The target is a DUF357 domain-containing protein.

Target sequence: MCEETRNEAEKWLKKIENLEIHSKNKKGEEFKKNIESYISDSKYFLSKNDFVKSFEAVIWAWAFLEIGEDIKILEINNK

Starting nanobody (VHH), numbered sequentially along the chain: QLQLVESGGGLVQPGGSLRLSCAASGFTFSSYFMAWVRQPHGKGLEYIATINFDGSSTYYSDSVKGRFTISRDNAKNTLYLQMNSLKPEDTAMYYCARLKFEKYGGFNYKGQGTQVTVSS

Structure prediction before any mutation:
């Protein structure tokens, strides 16, 4: 249970950190900064063994990334 | 088969209220973040509300914050949008969307939509 949540947090962190996020406009810059903040929060909670909060933070980062790409204010590339 | 079916749209006067529903099937509803997306005629998509797995955390665009409330009932596999203080600029096709983030890369899935028209 705790190990499963930790593994999910680490998995999604690794995946999102392997992406290059490029903003296309000012709103995209705001989304990119927000995504970076959620990634930072996820890492912080992971280091504190708060795996639930770590997982939720990285999934919010993914949510903003997916929204930004779908509305065409972000461009996402693999590294 | 994955399906999202929106309902509850219609014609309403400014200042009125509507409640949209989205029936989800073909996937584990409680395992996904969900969103409401709208598209005014001839314009791009706007994500207006997003909700986490259990409804404990939400995000709203500035255009609807304070007027709209997203909620979910995981036991009924249903997403809701309560829309209050409706304005003509809220006129759009409204879509329920599943965010993909947990299991697979790929595109967000959206239903067929329900039309909301706010007119005096």
């Amino acid at each position: 249970m705790c190990e499963e949540t930790r593994n999910e947090a680490e998995k999604w962190l690794k995946k999102i950190e392997n992406l290059e996020i490029h903003s296309k406009n000012k709103k995209g810059e705001e989304f990119k900064k927000n995504i970076e903040s959620y990634i930072s929060d996820s890492k912080y909670f992971l280091s504190k063994n708060d795996f639930v909060k770590s997982f939720e933070a990285v999934i919010w980062a993914w949510a903003f990334l997916e929204i930004g790409e779908d509305i065409k204010i972000l461009e996402i590339n693999n590294k | 088969q994955l399906q999202l079916v929106e309902s509850g749209g219609g014609l309403v006067q400014p200042g009125g209220s509507l409640r949209l529903s989205c029936a989800a099937s073909g996937f584990t509803f409680s395992s996904y973040f969900m969103a409401w997306v709208r598209q005014p005629h001839g314009k791009g998509l706007e994500y207006i509300a997003t909700i986490n797995f259990d409804g404990s955390s939400t995000y709203y665009s500035d255009s609807v914050k304070g007027r709209f409330t997203i909620s979910r009932d995981n036991a009924k596999n249903t997403l809701y949008l309560q829309m209050n203080s409706l304005k003509p600029e809220d006129t759009a096709m409204y879509y329920c969307a599943r965010l993909k983030f947990e299991k697979y890369g790929g595109f967000n899935y959206k239903g067929q939509g329900t039309q909301v028209t706010v007119s005096s």

All structures and binding outcomes here are computational predictions, and none has been measured.

## Mutant 1: position 33

Does F to L at position 33 reduce the binder's affinity for the target?

Yes, predicted affinity decreases. The binder's F33 rests against the target's I59, W60 and A63, a hydrophobic patch well suited to a broad ring. With leucine, the binder cannot be placed reliably, so its new contacts are unknown. The smaller side chain may cover too little of the patch to hold this design in place. The starting design is kept.

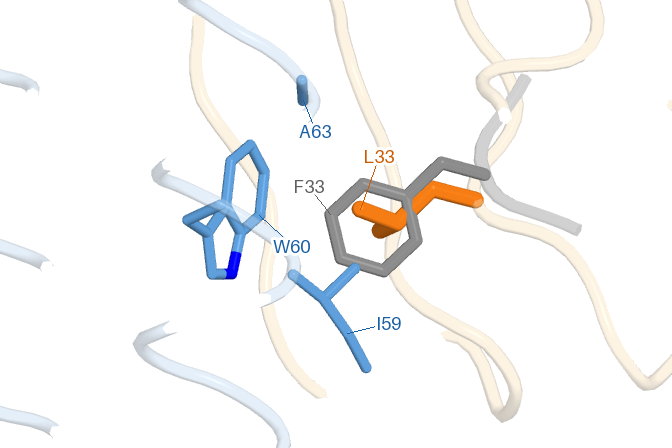
F to L at position 33, with the old side chain gray, the new one orange and target residues I59, W60 and A63 blue. The close-ups each come from a single predicted structure, whose polar contacts are dashed; the text follows the consensus of the predictions, so the two can differ.

## Mutant 2: positions 100 and 101

Say we engineer K to P at position 100 and F to V at position 101 into the binder. Gain, loss, or no real change in binding?

A predicted loss. The binder's K100 lies against target E66 and hydrogen-bonds to it through the backbone, while F101 covers target I59 and W62. The mutant has no dependable modelled position. Proline restricts the backbone and lacks an amide hydrogen, and valine has much less reach than phenylalanine, so either could be responsible. Neither is kept.

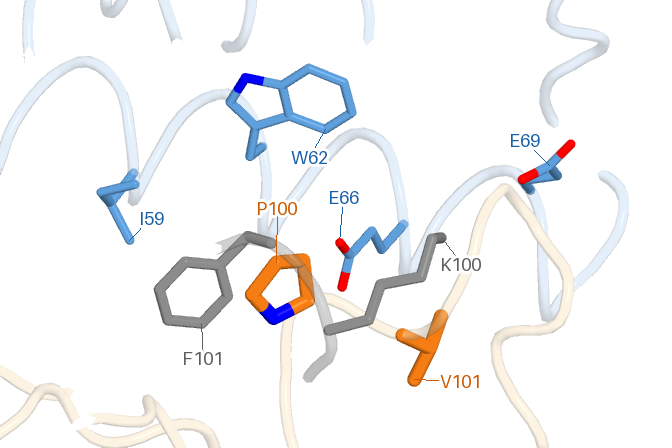
K to P at position 100 and F to V at position 101, overlaid on the earlier pose with target I59, W62, E66 and E69.

## Mutant 3: positions 99 and 107

What's the binding verdict on L to F at position 99 with F to D at position 107?

Favorable: predicted binding is much stronger. The binder's L99 reaches only target A63, whereas F99 spans A63, E66 and I67. Position 107 makes no consistent target contact before or after. Fuller coverage of the target helix by the ring is the likelier explanation, though the pairing prevents crediting it alone. Both edits are carried forward.

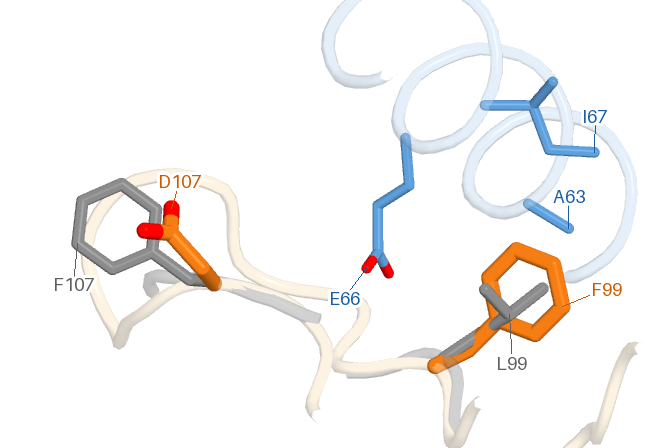
L to F at position 99 and F to D at position 107, with target A63, E66 and I67.

## Mutant 4: positions 103 and 104

Is binding better after K to G at position 103 and Y to L at position 104, or not?

Better, yes, as modelled. The binder's K103 only grazes target E69, so glycine gives up little. Y104 meets target L19, while L104 meets both L19 and I76, a good aliphatic match. Elsewhere, binder N108 settles against target D70, and binder E102 loses its contact with W12 and its salt bridge to K15. Glycine may let the loop rearrange, but the two effects cannot be separated. Both edits join the best design so far.

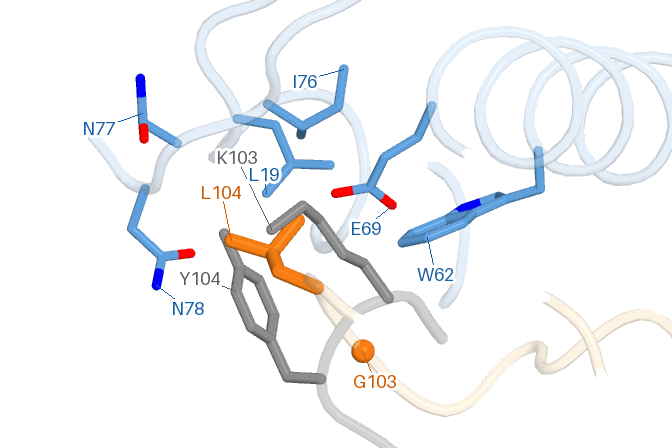
K to G at position 103 and Y to L at position 104, with target residues including L19, E69 and I76.

## Mutant 5: position 106

Were the binder to carry G to L at position 106, how would it fare against the best design so far?

It is predicted to fare worse. Glycine and leucine both merely brush target E69, so the contacts do not explain the drop. Perhaps the loop needs glycine's flexibility here. G106 stays.

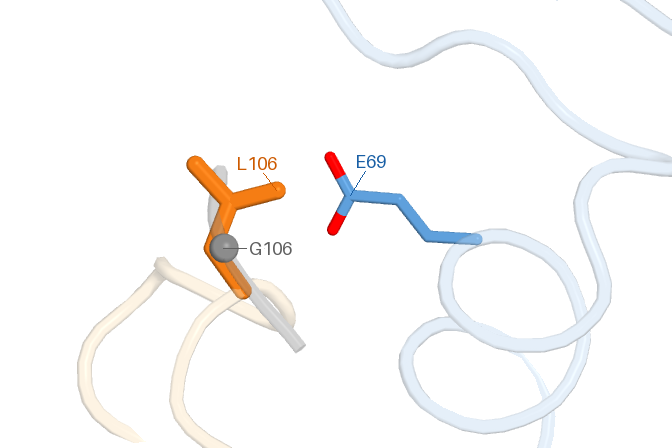
G to L at position 106, with target E69.

## Mutant 6: positions 99 and 100

Does the mutant with F to L at position 99 and K to N at position 100 retain less affinity than the best design so far?

Yes, it is computed to retain far less. The binder's L99 still touches target A63 and I67 but no longer E66. N100 preserves the backbone hydrogen bond to E66, while losing the packing on E66 and the salt bridge to target E69 that lysine makes in the best design so far. Both edits strip cover from E66, and their costs may add up. Both are dropped.

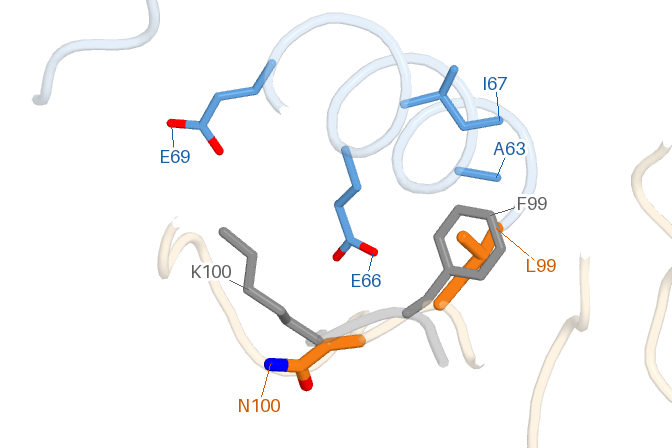
F to L at position 99 and K to N at position 100, with target A63, E66, I67 and E69.

## Mutant 7: positions 52 and 57

Do N to W at position 52 and S to L at position 57 reduce the binder's affinity?

Yes, predicted affinity falls sharply. The binder's N52 hydrogen-bonds to target E56, and S57 to both E56 and W60. W52 spreads over target F55, E56, I59 and W60, and L57 leans on E56, but those hydrogen bonds vanish. Covering a carboxylate while removing its polar partners probably costs more than the extra packing returns. Neither edit is kept.

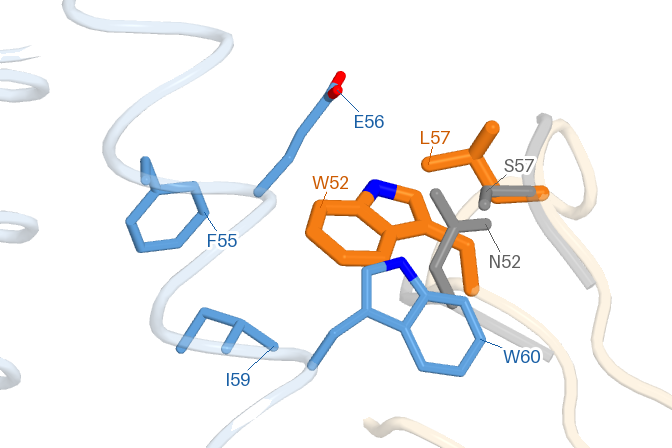
N to W at position 52 and S to L at position 57, with target F55, E56, I59 and W60.

## Mutant 8: position 53

Say we put F to I at position 53 into the binder. Gain, loss, or no real change?

No real change is predicted. The binder's F53 sits against target F55 and I59, whereas isoleucine finds no lasting contact. That packing apparently contributes little: a visible contact need not be an important one. F53 remains.

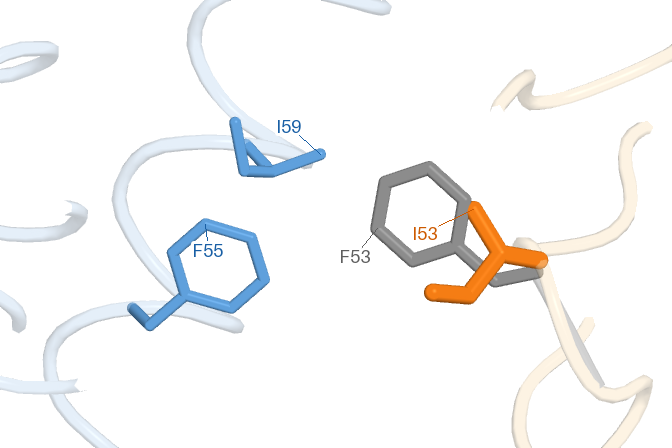
F to I at position 53, with target F55 and I59.

## Mutant 9: positions 99 and 107

What's the verdict on F to P at position 99 with D to Y at position 107?

Unfavorable: predicted binding is much weaker. In the best design so far, binder F99 covers target A63, E66 and I67, and binder D107 forms a salt bridge with K72, though it also lies near the like-charged D70. The mutant yields no trustworthy bound arrangement. Proline cannot replace the ring's surface and may distort the backbone, while tyrosine cannot form the salt bridge. Both edits are discarded.

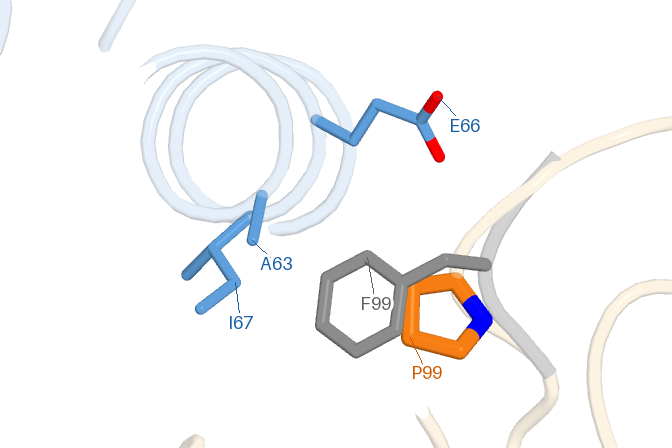
F to P at position 99, overlaid on the earlier pose with target A63, E66 and I67.

## Mutant 10: positions 53 and 100

Is binding better after F to R at position 53 and K to N at position 100, or not?

No, it is predicted to be worse. The binder's R53 only skims target F55, where phenylalanine meets F55 and I59. N100 again keeps the backbone bond to target E66 but loses the packing there and the E69 salt bridge, and binder N108 leaves D70. Either edit could be at fault. The drop is milder than in mutant 6, which shares N100, suggesting that losing F99 matters there. Neither edit is kept.

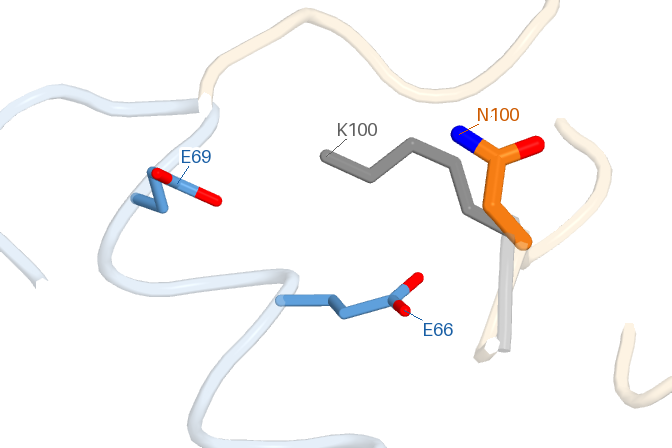
K to N at position 100, with target E66 and E69.

## Mutant 11: position 33

Were the best design so far to carry F to L at position 33, how would it fare?

About on par, by prediction. The binder's L33 holds on to target I59 but lets go of W60 and A63. Binder N52 loses its hydrogen bond to E56, while N108 gains a backbone bond to target D70. The same edit hurts the starting design, so the revised loop from 99 to 107 may now make the binder less reliant on this ring. F33 is retained.

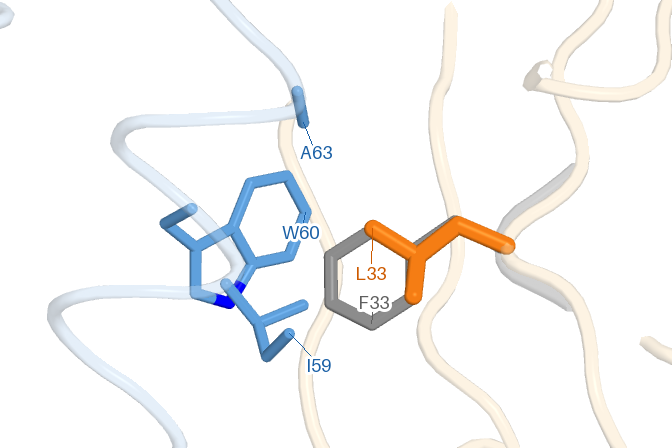
F to L at position 33, with target I59, W60 and A63.

## Mutant 12: positions 59 and 100

Does the mutant with Y to L at position 59 and K to Y at position 100 retain less affinity?

Yes, far less is predicted. The binder's Y59 lies against the target's aromatic W60 and F64, and K100 engages the acidic E66 and E69. No reliable complex emerges for the mutant. Removing a ring at one site and a complementary charge at another plausibly weakens both, though their shares are unknown. The edits are dropped.

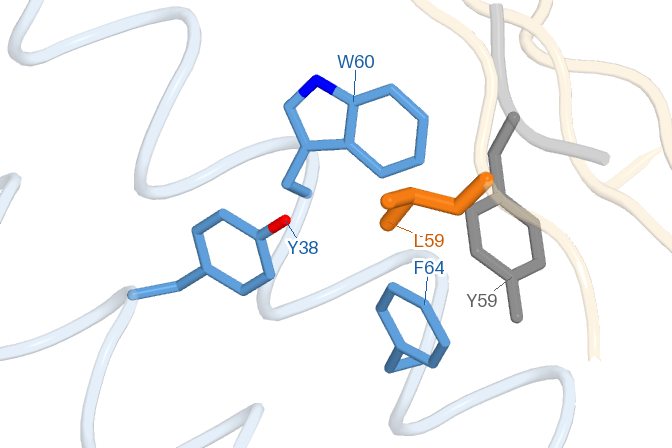
Y to L at position 59, with target Y38, W60 and F64.

## Mutant 13: position 100

Does K to Q at position 100 reduce the binder's affinity?

No, predicted affinity seems steady. The binder's Q100 keeps the backbone hydrogen bond to target E66. Lysine's packing on E66 and salt bridge to E69 disappear, as does binder N108's contact with D70. The charge therefore looks dispensable, which cautions against blaming the lost salt bridge for the earlier paired results. K100 stays.

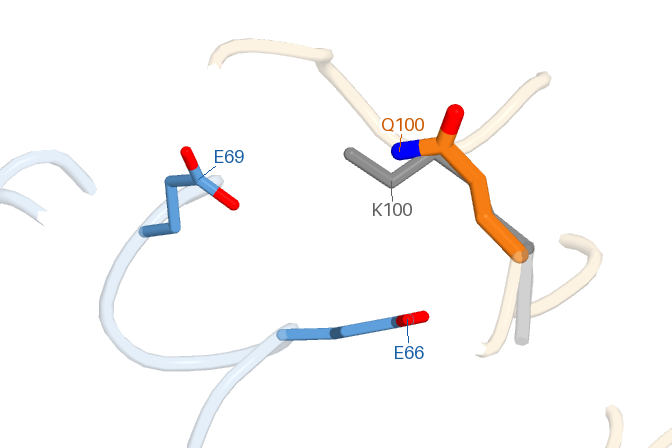
K to Q at position 100, with target E66 and E69.

## Mutant 14: positions 59 and 108

Say we introduce Y to H at position 59 and N to V at position 108. Gain, loss, or no real change?

A computed loss. The binder's H59 still meets target W60 and F64. V108 extends asparagine's contact with target D70 to E66 and I67 and adds a backbone bond to D70. However, binder Y47 gives up its hydrogen bond to D70 and its packing on D70 and I71, picking up target F31, while binder L45 reaches I71. This rearrangement, or the smaller ring at 59, may outweigh the local gains. Neither edit is kept.

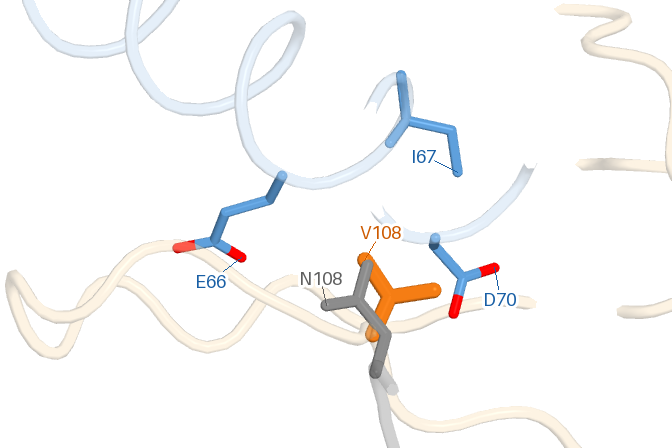
N to V at position 108, with target E66, I67 and D70.

## Mutant 15: positions 101 and 104

What's the binding verdict on F to L at position 101 with L to Y at position 104?

Indifferent: no real change is expected. The binder's F101 touches target W12, I59, W62, A63 and E66, whereas leucine keeps only I59 and the backbone bond to E66. Y104 preserves the contacts with target L19 and I76 and adds packing and a hydrogen bond at N78. Binder N108 slips off D70. Gains and losses may cancel, or both may be small. The best design so far stands.

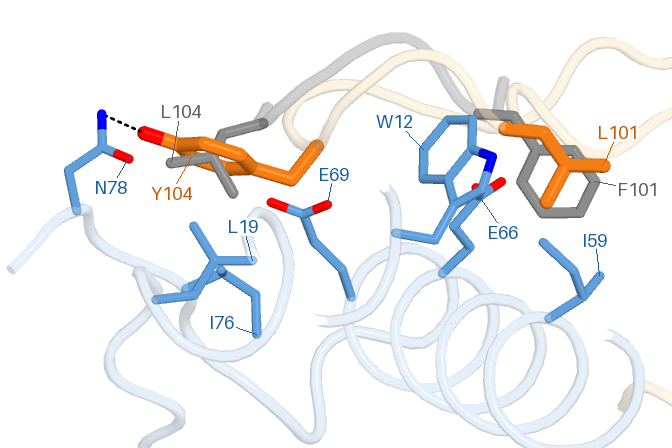
F to L at position 101 and L to Y at position 104, with target residues including W12, L19, I59, I76 and N78.

## Mutant 16: positions 52 and 107

Is binding better after N to H at position 52 and D to K at position 107, or not?

Not better; it is about unchanged in the prediction. The binder's H52 maintains the hydrogen bond to target E56 and also rests against it. K107 trades aspartate's salt bridge with target K72 for a like-charge approach, but removes the like-charge pairing with D70. With both charges nearby on the target, either sign at 107 may be a compromise. Neither edit is adopted.

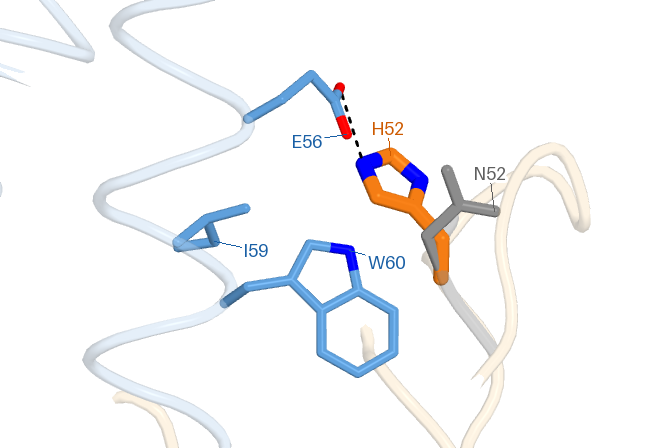
N to H at position 52, with target E56, I59 and W60.

## Mutant 17: positions 57 and 104

Were the binder to carry S to Q at position 57 and L to Y at position 104, how would it fare?

Worse than the best design so far, as modelled. The binder's Q57 keeps serine's packing and hydrogen bond with target W60 but loses the bond to E56. Y104 again adds packing and a hydrogen bond at target N78 to the L19 and I76 contacts. The missing E56 bond is a reasonable suspect, since Y104 also appears in the neutral mutant 15, but neither edit is tested alone. Both are dropped.

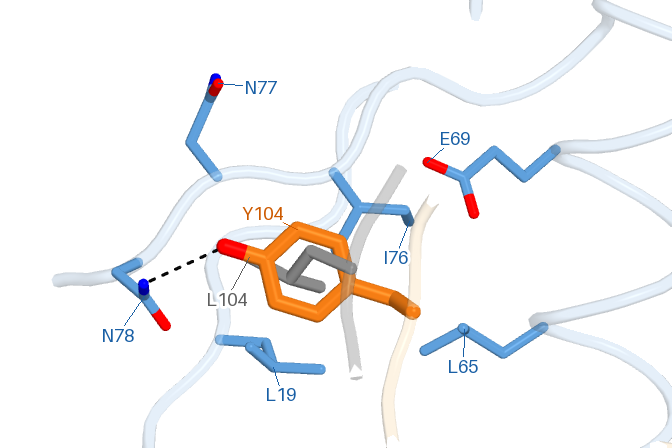
L to Y at position 104, with target residues including L19, I76 and N78.

## Mutant 18: position 50

Does the mutant with T to Y at position 50 retain less affinity than the best design so far?

Yes, its predicted affinity is far lower. The binder's T50 touches target W60, while tyrosine reaches W60, F64 and I67, and binder N108 loses contact with D70. These contacts alone do not explain so large a drop. The ring may crowd a space already bordered by binder Y47 and Y59, disturbing the overall fit. T50 stays.

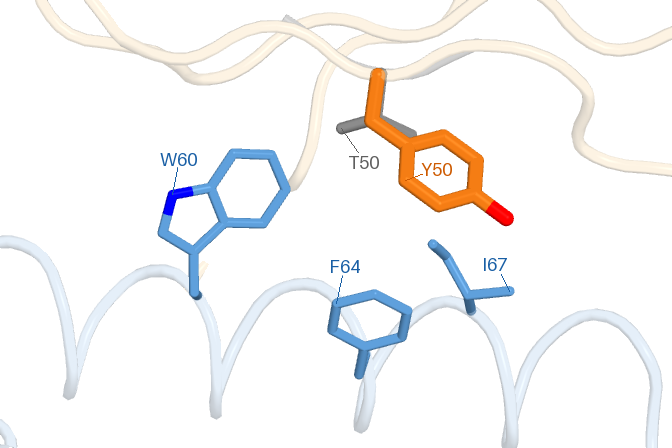
T to Y at position 50, with target W60, F64 and I67.

## Mutant 19: position 52

Does N to K at position 52 reduce the binder's affinity?

No, predicted affinity increases. Asparagine's hydrogen bond to target E56 becomes a salt bridge, and the lysine also lies against target I59. Binder N108 gains a backbone bond to D70. Lysine seems to suit both neighbors, offering a charged tip to the acid and a hydrocarbon stem to the isoleucine. The edit is carried forward.

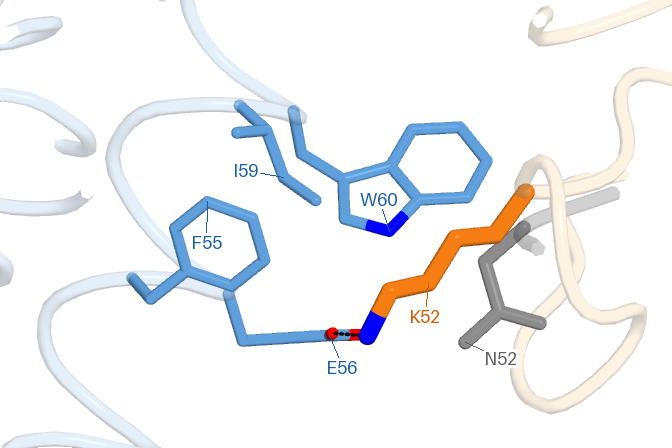
N to K at position 52, with target F55, E56, I59 and W60.

## What the predictions favor

The best design overall is mutant 19: QLQLVESGGGLVQPGGSLRLSCAASGFTFSSYFMAWVRQPHGKGLEYIATIKFDGSSTYYSDSVKGRFTISRDNAKNTLYLQMNSLKPEDTAMYYCARFKFEGLGGDNYKGQGTQVTVSS

It carries N to K at position 52, L to F at position 99, K to G at position 103, Y to L at position 104 and F to D at position 107. Its interface is modelled with confidence, and its predicted binding is far better than the start's.

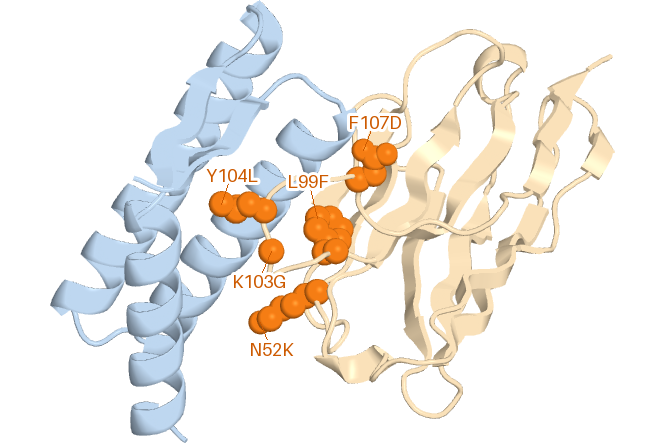
The final complex, with the target pale blue, the binder pale orange and side chains that differ from the start as orange spheres.

The predictions favor aromatic cover over the target's helical face from I59 to I71. The binder supplies it with F33, Y47, Y59, F99 and F101. The case for F99 is the most consistent, although it rests on paired edits, while leucine can be tolerated at 33 or 101 in some settings. Beside this face, a flexible G103 together with an aliphatic L104 suits target L19 and I76.

They also favor polar partners for the target's acids: binder K52 and a small S57 for E56, the backbone at 100 and 101 for E66, and Y47, N108 and K110 for D70. The binder's charge at 100 and ring at 53 appear less important.

The predictions disfavor a bulky ring at binder position 50, leucine in place of G106, and the mutants that put proline at 99 or 100 or surround target E56 with hydrophobic side chains. Extra packing is a poor trade where it seems to crowd the interface or displace hydrogen bonds to the target's acids.